Q: What is the starting design, and how does it sit? The target is excinuclease ABC subunit C from Candidatus Nealsonbacteria, possibly just one domain, and the binder is an 84-residue minibinder.

Target: MYYIYILRWKRNNQFYIGYTNDLTRRIKQHKRGGCSELIYYEAYQSEKIARQRERKLKYYGSAWRALKKRIIA

Starting binder: SKEEAKARLRELVEEFNALAEKAKALKTDREEDKNELIGRIRTMADDAEEEAADEDAAEDKLEDLIMFSEPMISDYKELLELLQ

Co-folded model of the target and the binder:
């Protein structure tokens, strides 16, 4: 499975959008100091589709703004 | 070490500030995306600068901030290219 994921930096409420083929390991790497949290992920069987989704959320603000309305109050 | 983490954060602050200045000078039809980029960069730079100056900051928290913010540099560079 291929994942896109979204982290929130708790202190300043900034978001990082990333890609991984190992979500468990990636989340463990970000948990050490407890300063960020996983708020959302999507799983795909295709790496190509997951990478296309990552690019759309990273670089096309309308996609990110639409997703933000769904998952962030 | 804490000193190494703080030095890396100061480097990231310089890189973020340079990207913010490039974004400010950019003319684009995607003005909302440009303004959001500038705001995100400046917020991250301010946070990194504050942590680098905090003598009580825990090393694990500094390393978390580096891991969270460092990949943003290449992402922001790519977004600037797309906004041209």

A: The binder's second and third helices lie against the target. The second presents acidic side chains to the target's Arg11 and Arg65, while the third runs from the target's Cys35 across Trp9 and Tyr16 to Tyr59. All structures and binding effects here are computed estimates, untested by experiment.

Q: The first step pairs Lys61→Trp with Pro71→Ile in the binder's third helix, where the old residues rest against the target's Cys35 and Tyr16, respectively. Is that bad news for binding?

A: Yes, predicted binding suffers badly, and no reliable pose emerges. Extra bulk at either position could be responsible.

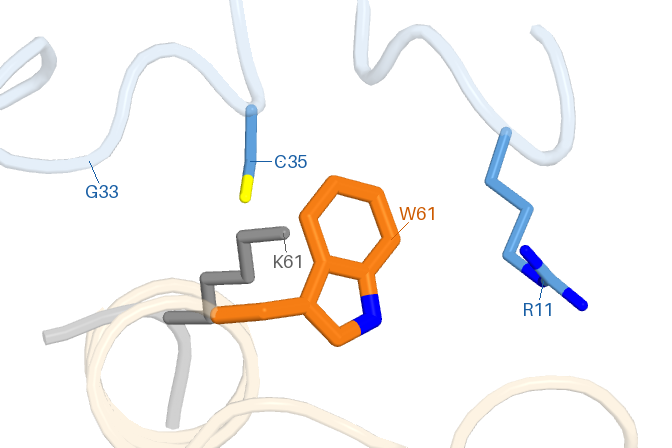
Lys61→Trp near the target's Arg11, Gly33 and Cys35, with the old side chain gray, the new one orange and target residues blue. Each close-up shows one of several predicted models, with close polar atoms joined by dashes; the text goes by what most predictions agree on, which may be fewer bonds.

Q: The binder's Arg30, in a loop, hydrogen-bonds to the backbone of the target's Tyr59, and its Met44, in the second helix, touches the target's Gln14. Tell me if Arg30→Met with Met44→Arg compromises binding.

A: It does, severely, in the prediction. The binder has no dependable placement. Methionine's side chain cannot donate that hydrogen bond, and arginine adds charge near an already basic surface, so either may hurt.

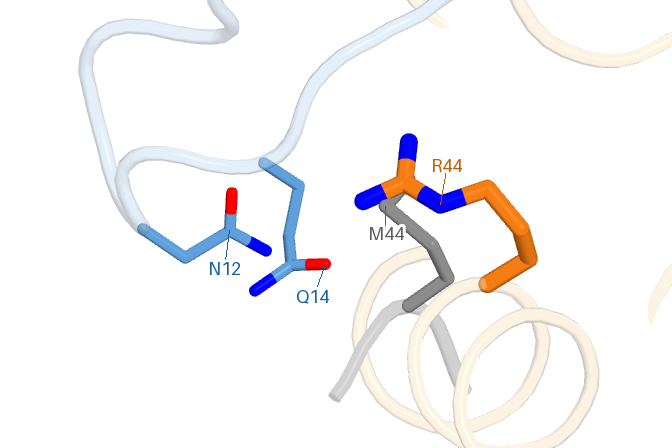
Met44→Arg beside the target's Asn12 and Gln14.

Q: Quick check on Lys61→Gly alone, removing the side chain that meets the target's Cys35: gain, loss or wash?

A: A predicted wash, so the starting design remains the current lead. Glycine only grazes the target's Trp9 and Cys35. The binder's Glu50 loses its salt bridge to the target's Arg11, while its Glu51 settles against that arginine. The lysine apparently contributes little overall.

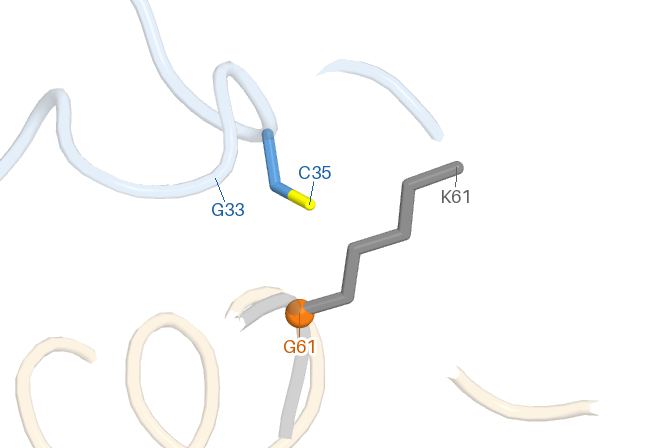
Lys61→Gly beside the target's Gly33 and Cys35.

Q: The binder's Leu82, late in the third helix, lies against the target's Tyr59. Would Leu82→Lys be an upgrade?

A: No, a predicted downgrade. Lysine still reaches the tyrosine, but leucine probably covers the ring better, and a positive charge may be unwelcome near the target's Arg55.

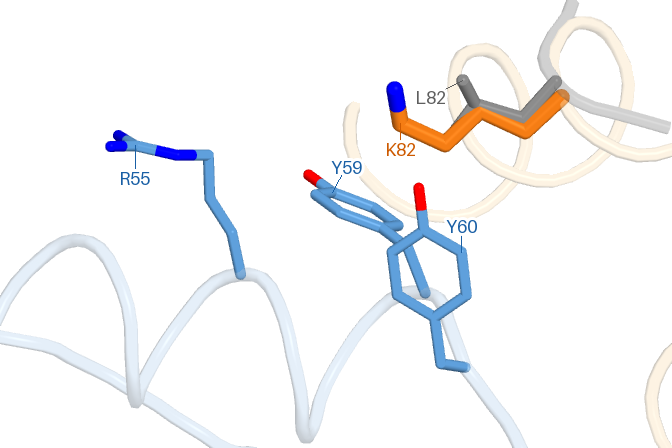
Leu82→Lys near the target's Arg55, Tyr59 and Tyr60.

Q: The binder's Arg40, in the second helix, only brushes the target's Gln14. Is Arg40→Tyr bad news?

A: Yes, modelled binding falls sharply, leaving no trustworthy pose. So faint an original contact doesn't explain the loss.

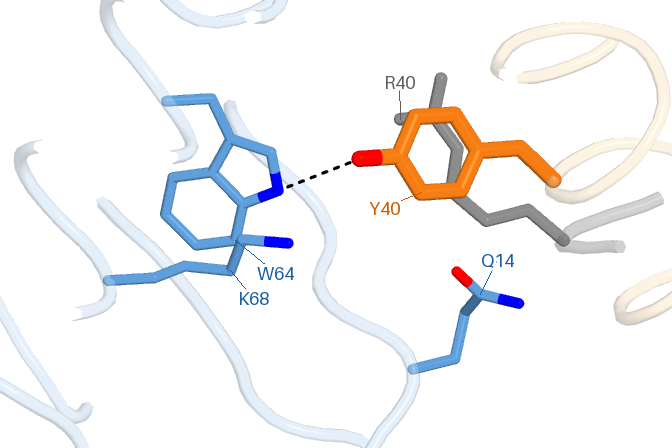
Arg40→Tyr with the target's Gln14, Trp64 and Lys68.

Q: The binder's Asp47 hydrogen-bonds to the target's Trp9 and Asn12 and forms a salt bridge with Arg11. Its Glu78 pairs with the target's Arg55 and touches Tyr59. Do Asp47→His and Glu78→Met together compromise binding?

A: Yes, predicted binding is heavily compromised, and the pose is uncertain. Each mutation takes an acidic partner from a target arginine, a plausible cause, though their shares can't be separated.

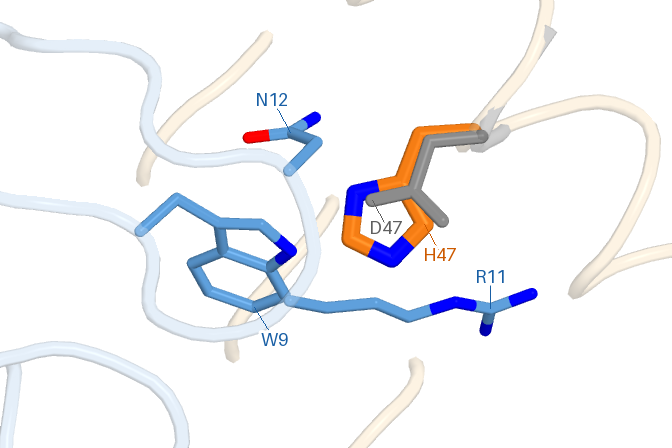
Asp47→His, overlaid on the earlier design's pose, with the target's Trp9, Arg11 and Asn12.

Q: Next come Lys61→Arg, beside the target's Cys35, and Asp75→Met. That third-helix aspartate forms a salt bridge with the target's Lys58 and a hydrogen bond with Tyr59. Gain, loss or wash?

A: A large predicted loss, without a credible pose. Methionine cannot supply the aspartate's charge pairing, which may matter, but the new arginine could also contribute.

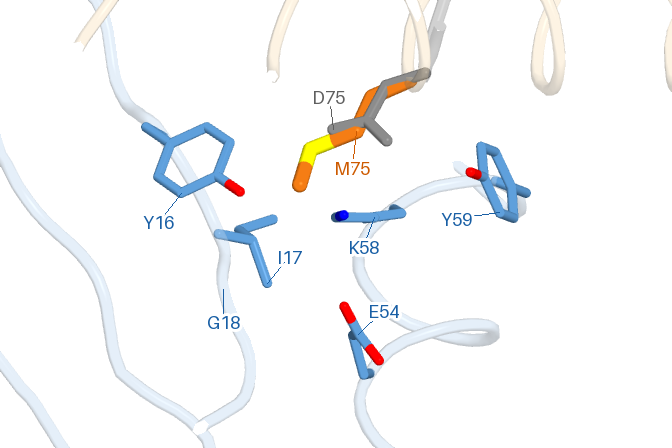
Asp75→Met, overlaid on the earlier design's pose, amid the target's Tyr16, Ile17, Gly18, Glu54, Lys58 and Tyr59.

Q: Suppose someone swaps in Glu51→Ile and Lys61→Met. The binder's second-helix glutamate has a salt bridge to the target's Arg11, and the lysine contacts the target's Cys35. An upgrade?

A: Yes, a predicted upgrade, and both mutations enter the current lead. Isoleucine lies against Arg11, and methionine keeps the Cys35 contact. The binder's Phe68 trades the target's Gln14 for Ser36, and its Asp47 loses the hydrogen bond to Asn12. Nonpolar side chains may suit the cysteine and the arginine's hydrocarbon stem, but neither mutation can be credited alone.

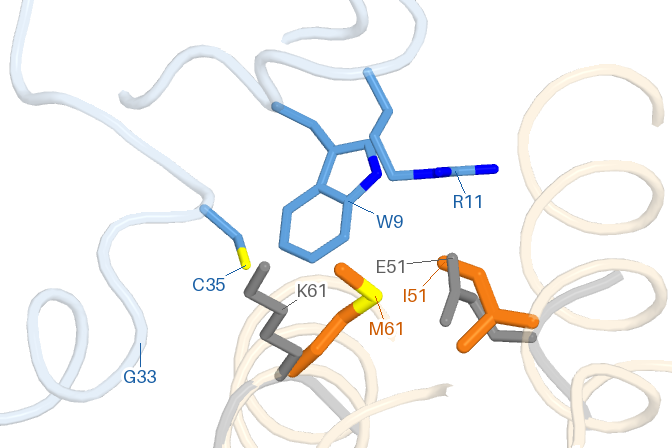
Lys61→Met and Glu51→Ile with the target's Trp9, Arg11, Gly33 and Cys35.

Q: In the current lead, the binder's Asp33 and Glu63 form salt bridges with the target's Arg65 and Arg32, respectively. Is Asp33→Glu with Glu63→Leu bad news?

A: Yes, binding is expected to weaken greatly. Both bridges go: the new glutamate merely skims the target's Tyr59 and Gly61, and the leucine hardly reaches Arg32. The binder's Glu32 also releases the target's Arg65. Keeping the charge at position 33 doesn't preserve the pairing here, perhaps because reach matters too.

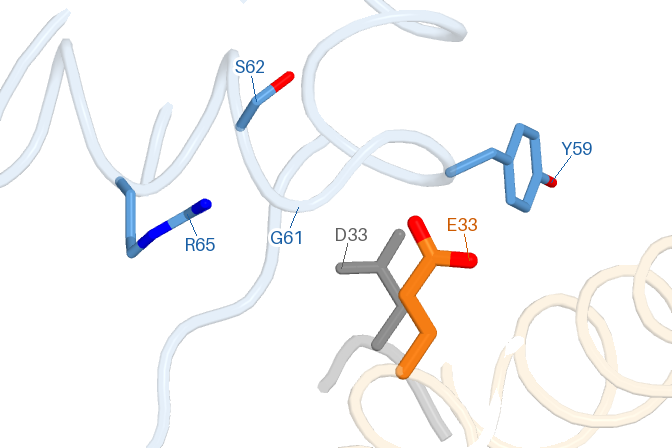
Asp33→Glu near the target's Tyr59, Gly61, Ser62 and Arg65.

Q: The binder's Met67, in the third helix, leans on the target's His30. Tell me if Met67→Gln compromises binding.

A: It does, drastically, in the model, which finds no convincing pose. Glutamine is similar in size but polar, suggesting that the histidine ring favors a nonpolar neighbor.

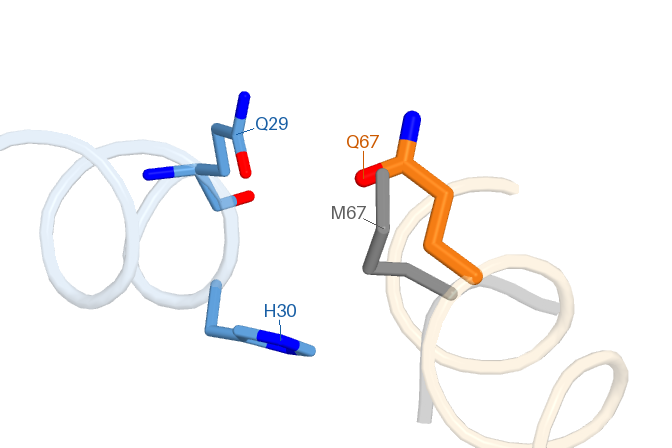
Met67→Gln, overlaid on the earlier design's pose, beside the target's Gln29 and His30.

Q: The binder's Leu65 sits against the target's Trp9, and its Asp75 engages the target's Lys58 and Tyr59. Leu65→Lys with Asp75→Glu: gain, loss or wash?

A: A steep predicted loss. Lysine still touches Trp9 and glutamate still pairs with Lys58, but the Tyr59 hydrogen bond disappears. So does the bridge from the binder's Asp33 to the target's Arg65. Charge beside the tryptophan or the longer acid might disturb the fit.

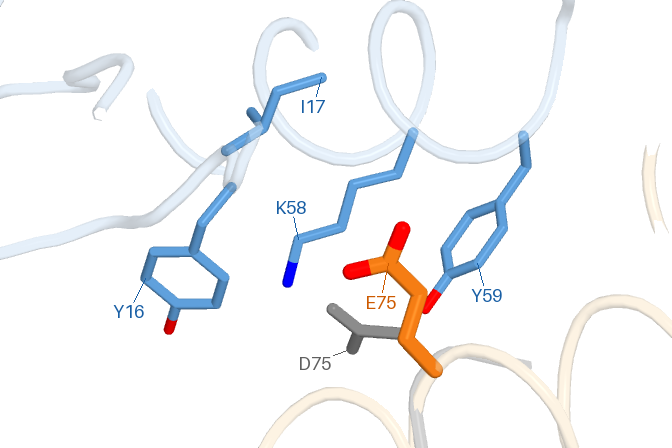
Asp75→Glu with the target's Tyr16, Ile17, Lys58 and Tyr59.

Q: The binder's Met72, in the third helix, nestles against the target's Tyr16. Would Met72→Phe be an upgrade?

A: No, a major predicted downgrade, with the placement left in doubt. A rigid ring may not fit where flexible methionine can adapt.

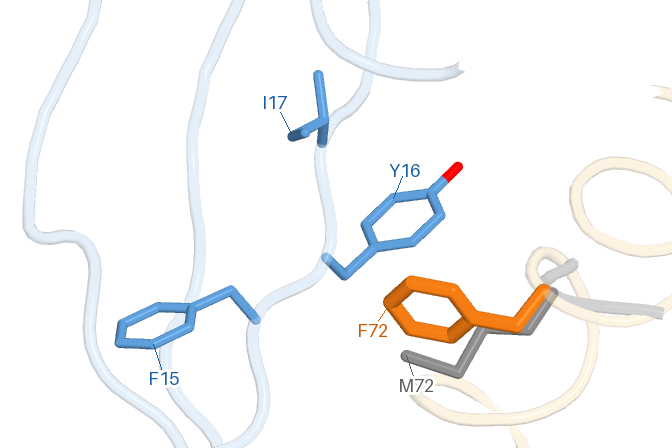
Met72→Phe, overlaid on the earlier design's pose, near the target's Phe15, Tyr16 and Ile17.

Q: The binder's Ile51 rests on the target's Arg11. Is Ile51→Leu bad news?

A: No, good news: predicted binding rises, and this becomes the current lead. Leucine touches the same arginine, so the contacts don't explain the gain. It may help that leucine generally suits a helix better than isoleucine, which branches close to the backbone.

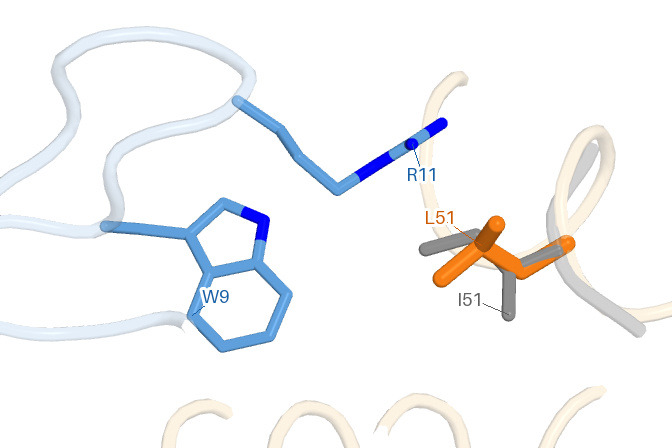
Ile51→Leu beside the target's Trp9 and Arg11.

Q: The binder's Pro71 meets the target's Tyr16. Does Pro71→Met compromise binding?

A: No, predicted binding is about the same, and the current lead keeps proline. Methionine reaches the target's Tyr16 and His30, and the binder's Met72 picks up Phe15. However, the binder's Met67 leaves His30, and its Phe68 leaves the target's Leu7 and Arg8. The gains and losses seem to cancel.

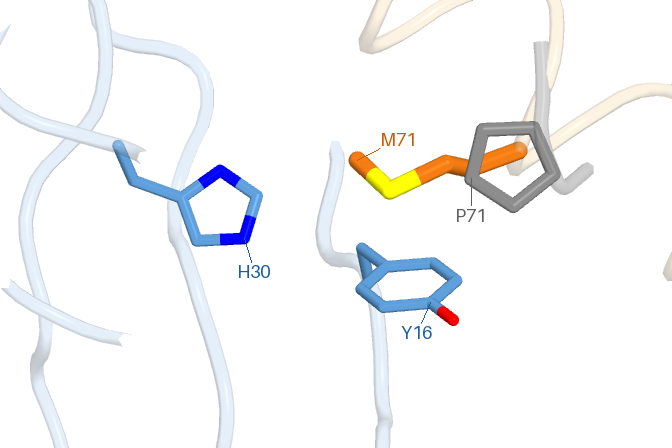
Pro71→Met with the target's Tyr16 and His30.

Q: Quick check on Arg40→Ser, where the binder's arginine lightly touches the target's Gln14: gain, loss or wash?

A: A large computed loss. Serine makes no lasting target contact, and the binder shifts. Its Asp64 loses hydrogen bonds to the backbone of the target's Gly34 and Cys35, and its Met67 leaves the target's His30. With tyrosine also faring poorly, Arg40 may support the pose indirectly, though its contacts don't show how.

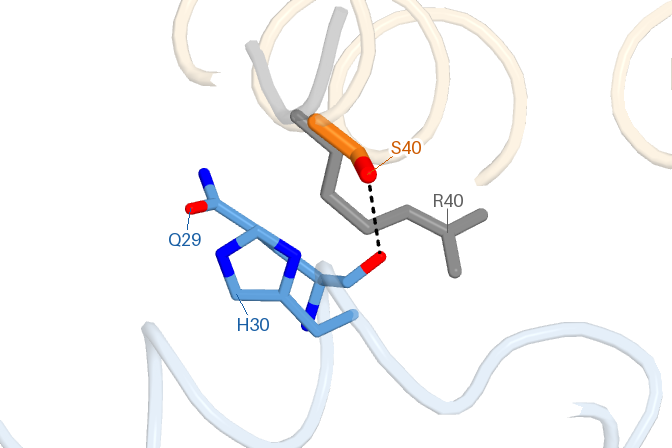
Arg40→Ser, with the old binder overlaid on the new pose and the target's Gln29 and His30 drawn.

Q: Suppose someone swaps in Asp75→Phe and Leu79→Asn, replacing the binder's partners for the target's Lys58 and Tyr59, respectively. An upgrade?

A: No, a severe predicted downgrade, with no well-defined pose. The pair removes both a salt bridge and nonpolar cover for the tyrosine, and either could be costly.

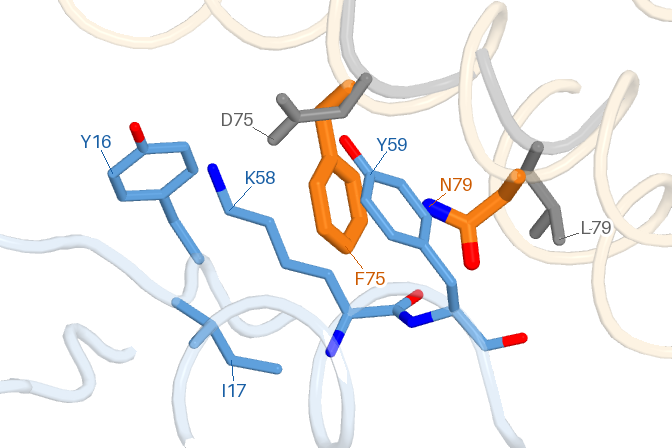
Asp75→Phe and Leu79→Asn, overlaid on the earlier design's pose, with the target's Tyr16, Ile17, Lys58 and Tyr59.

Q: The binder's Asp47 holds the target's Trp9 and Arg11, and its Asp75 pairs with the target's Lys58. Is Asp47→Pro with Asp75→Asn bad news?

A: Yes, predicted binding drops steeply, and the pose is unresolved. Both negative charges vanish, and proline may also distort the second helix, so the cause is ambiguous.

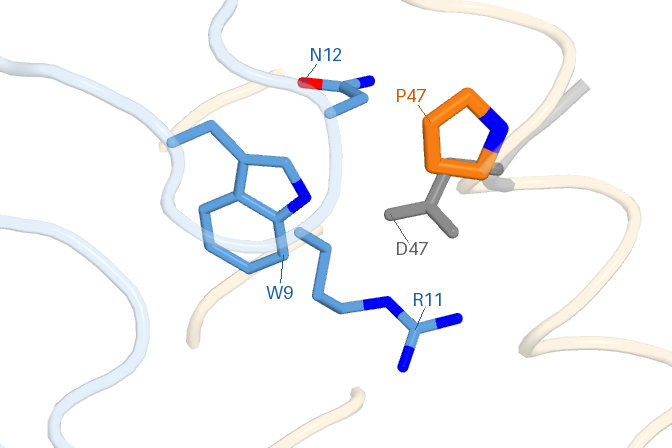
Asp47→Pro, overlaid on the earlier design's pose, near the target's Trp9, Arg11 and Asn12.

Q: Which design comes out best overall?

A: The one carrying Glu51→Leu and Lys61→Met. It is predicted to bind better than the start, with a confidently modelled interface.

Final binder: SKEEAKARLRELVEEFNALAEKAKALKTDREEDKNELIGRIRTMADDAEELAADEDAAEDMLEDLIMFSEPMISDYKELLELLQ

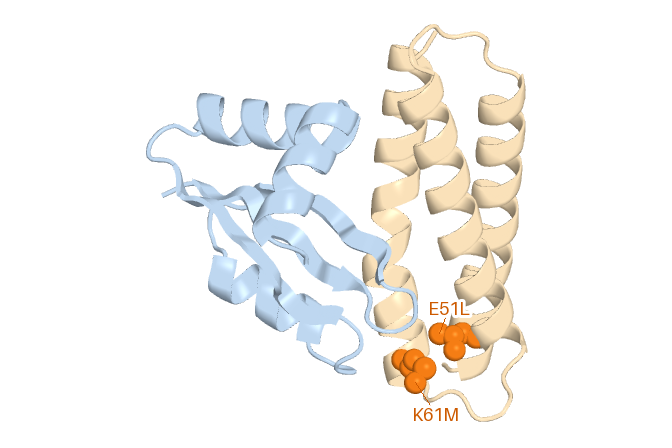
The final complex, with the target pale blue, the binder pale orange and side chains that differ from the start as orange spheres.

Q: So what does this target want from a binder?

A: The predictions favor a nonpolar center flanked by acids. In the center, the binder's Phe68 spans the target's Leu7, Arg8, Trp9, Phe15 and Tyr16, and its Asp64 grips the target's backbone from Gly33 to Cys35. Neither was mutated, so their importance is inferred from contacts. Methionine is favored at binder positions 67 and 72, and leucine at 82. The binder's Leu65 and Leu79 add cover for the target's Trp9 and Tyr59.

Around that center, the binder's Glu32, Asp33 and Glu36 meet the target's Arg65, its Asp47 and Glu50 meet Arg11, its Asp75 meets Lys58, and its Glu78 meets Arg55. The acids that were mutated changed only in paired steps, so their individual worth is uncertain. Not every acid is needed: leucine is favored at binder position 51, alongside Met61.

The predictions argue against disturbing the binder's Asp33, Asp47 and Asp75, putting glutamine at 67, phenylalanine at 72 or lysine at 82, and replacing Arg40, however little it seems to touch.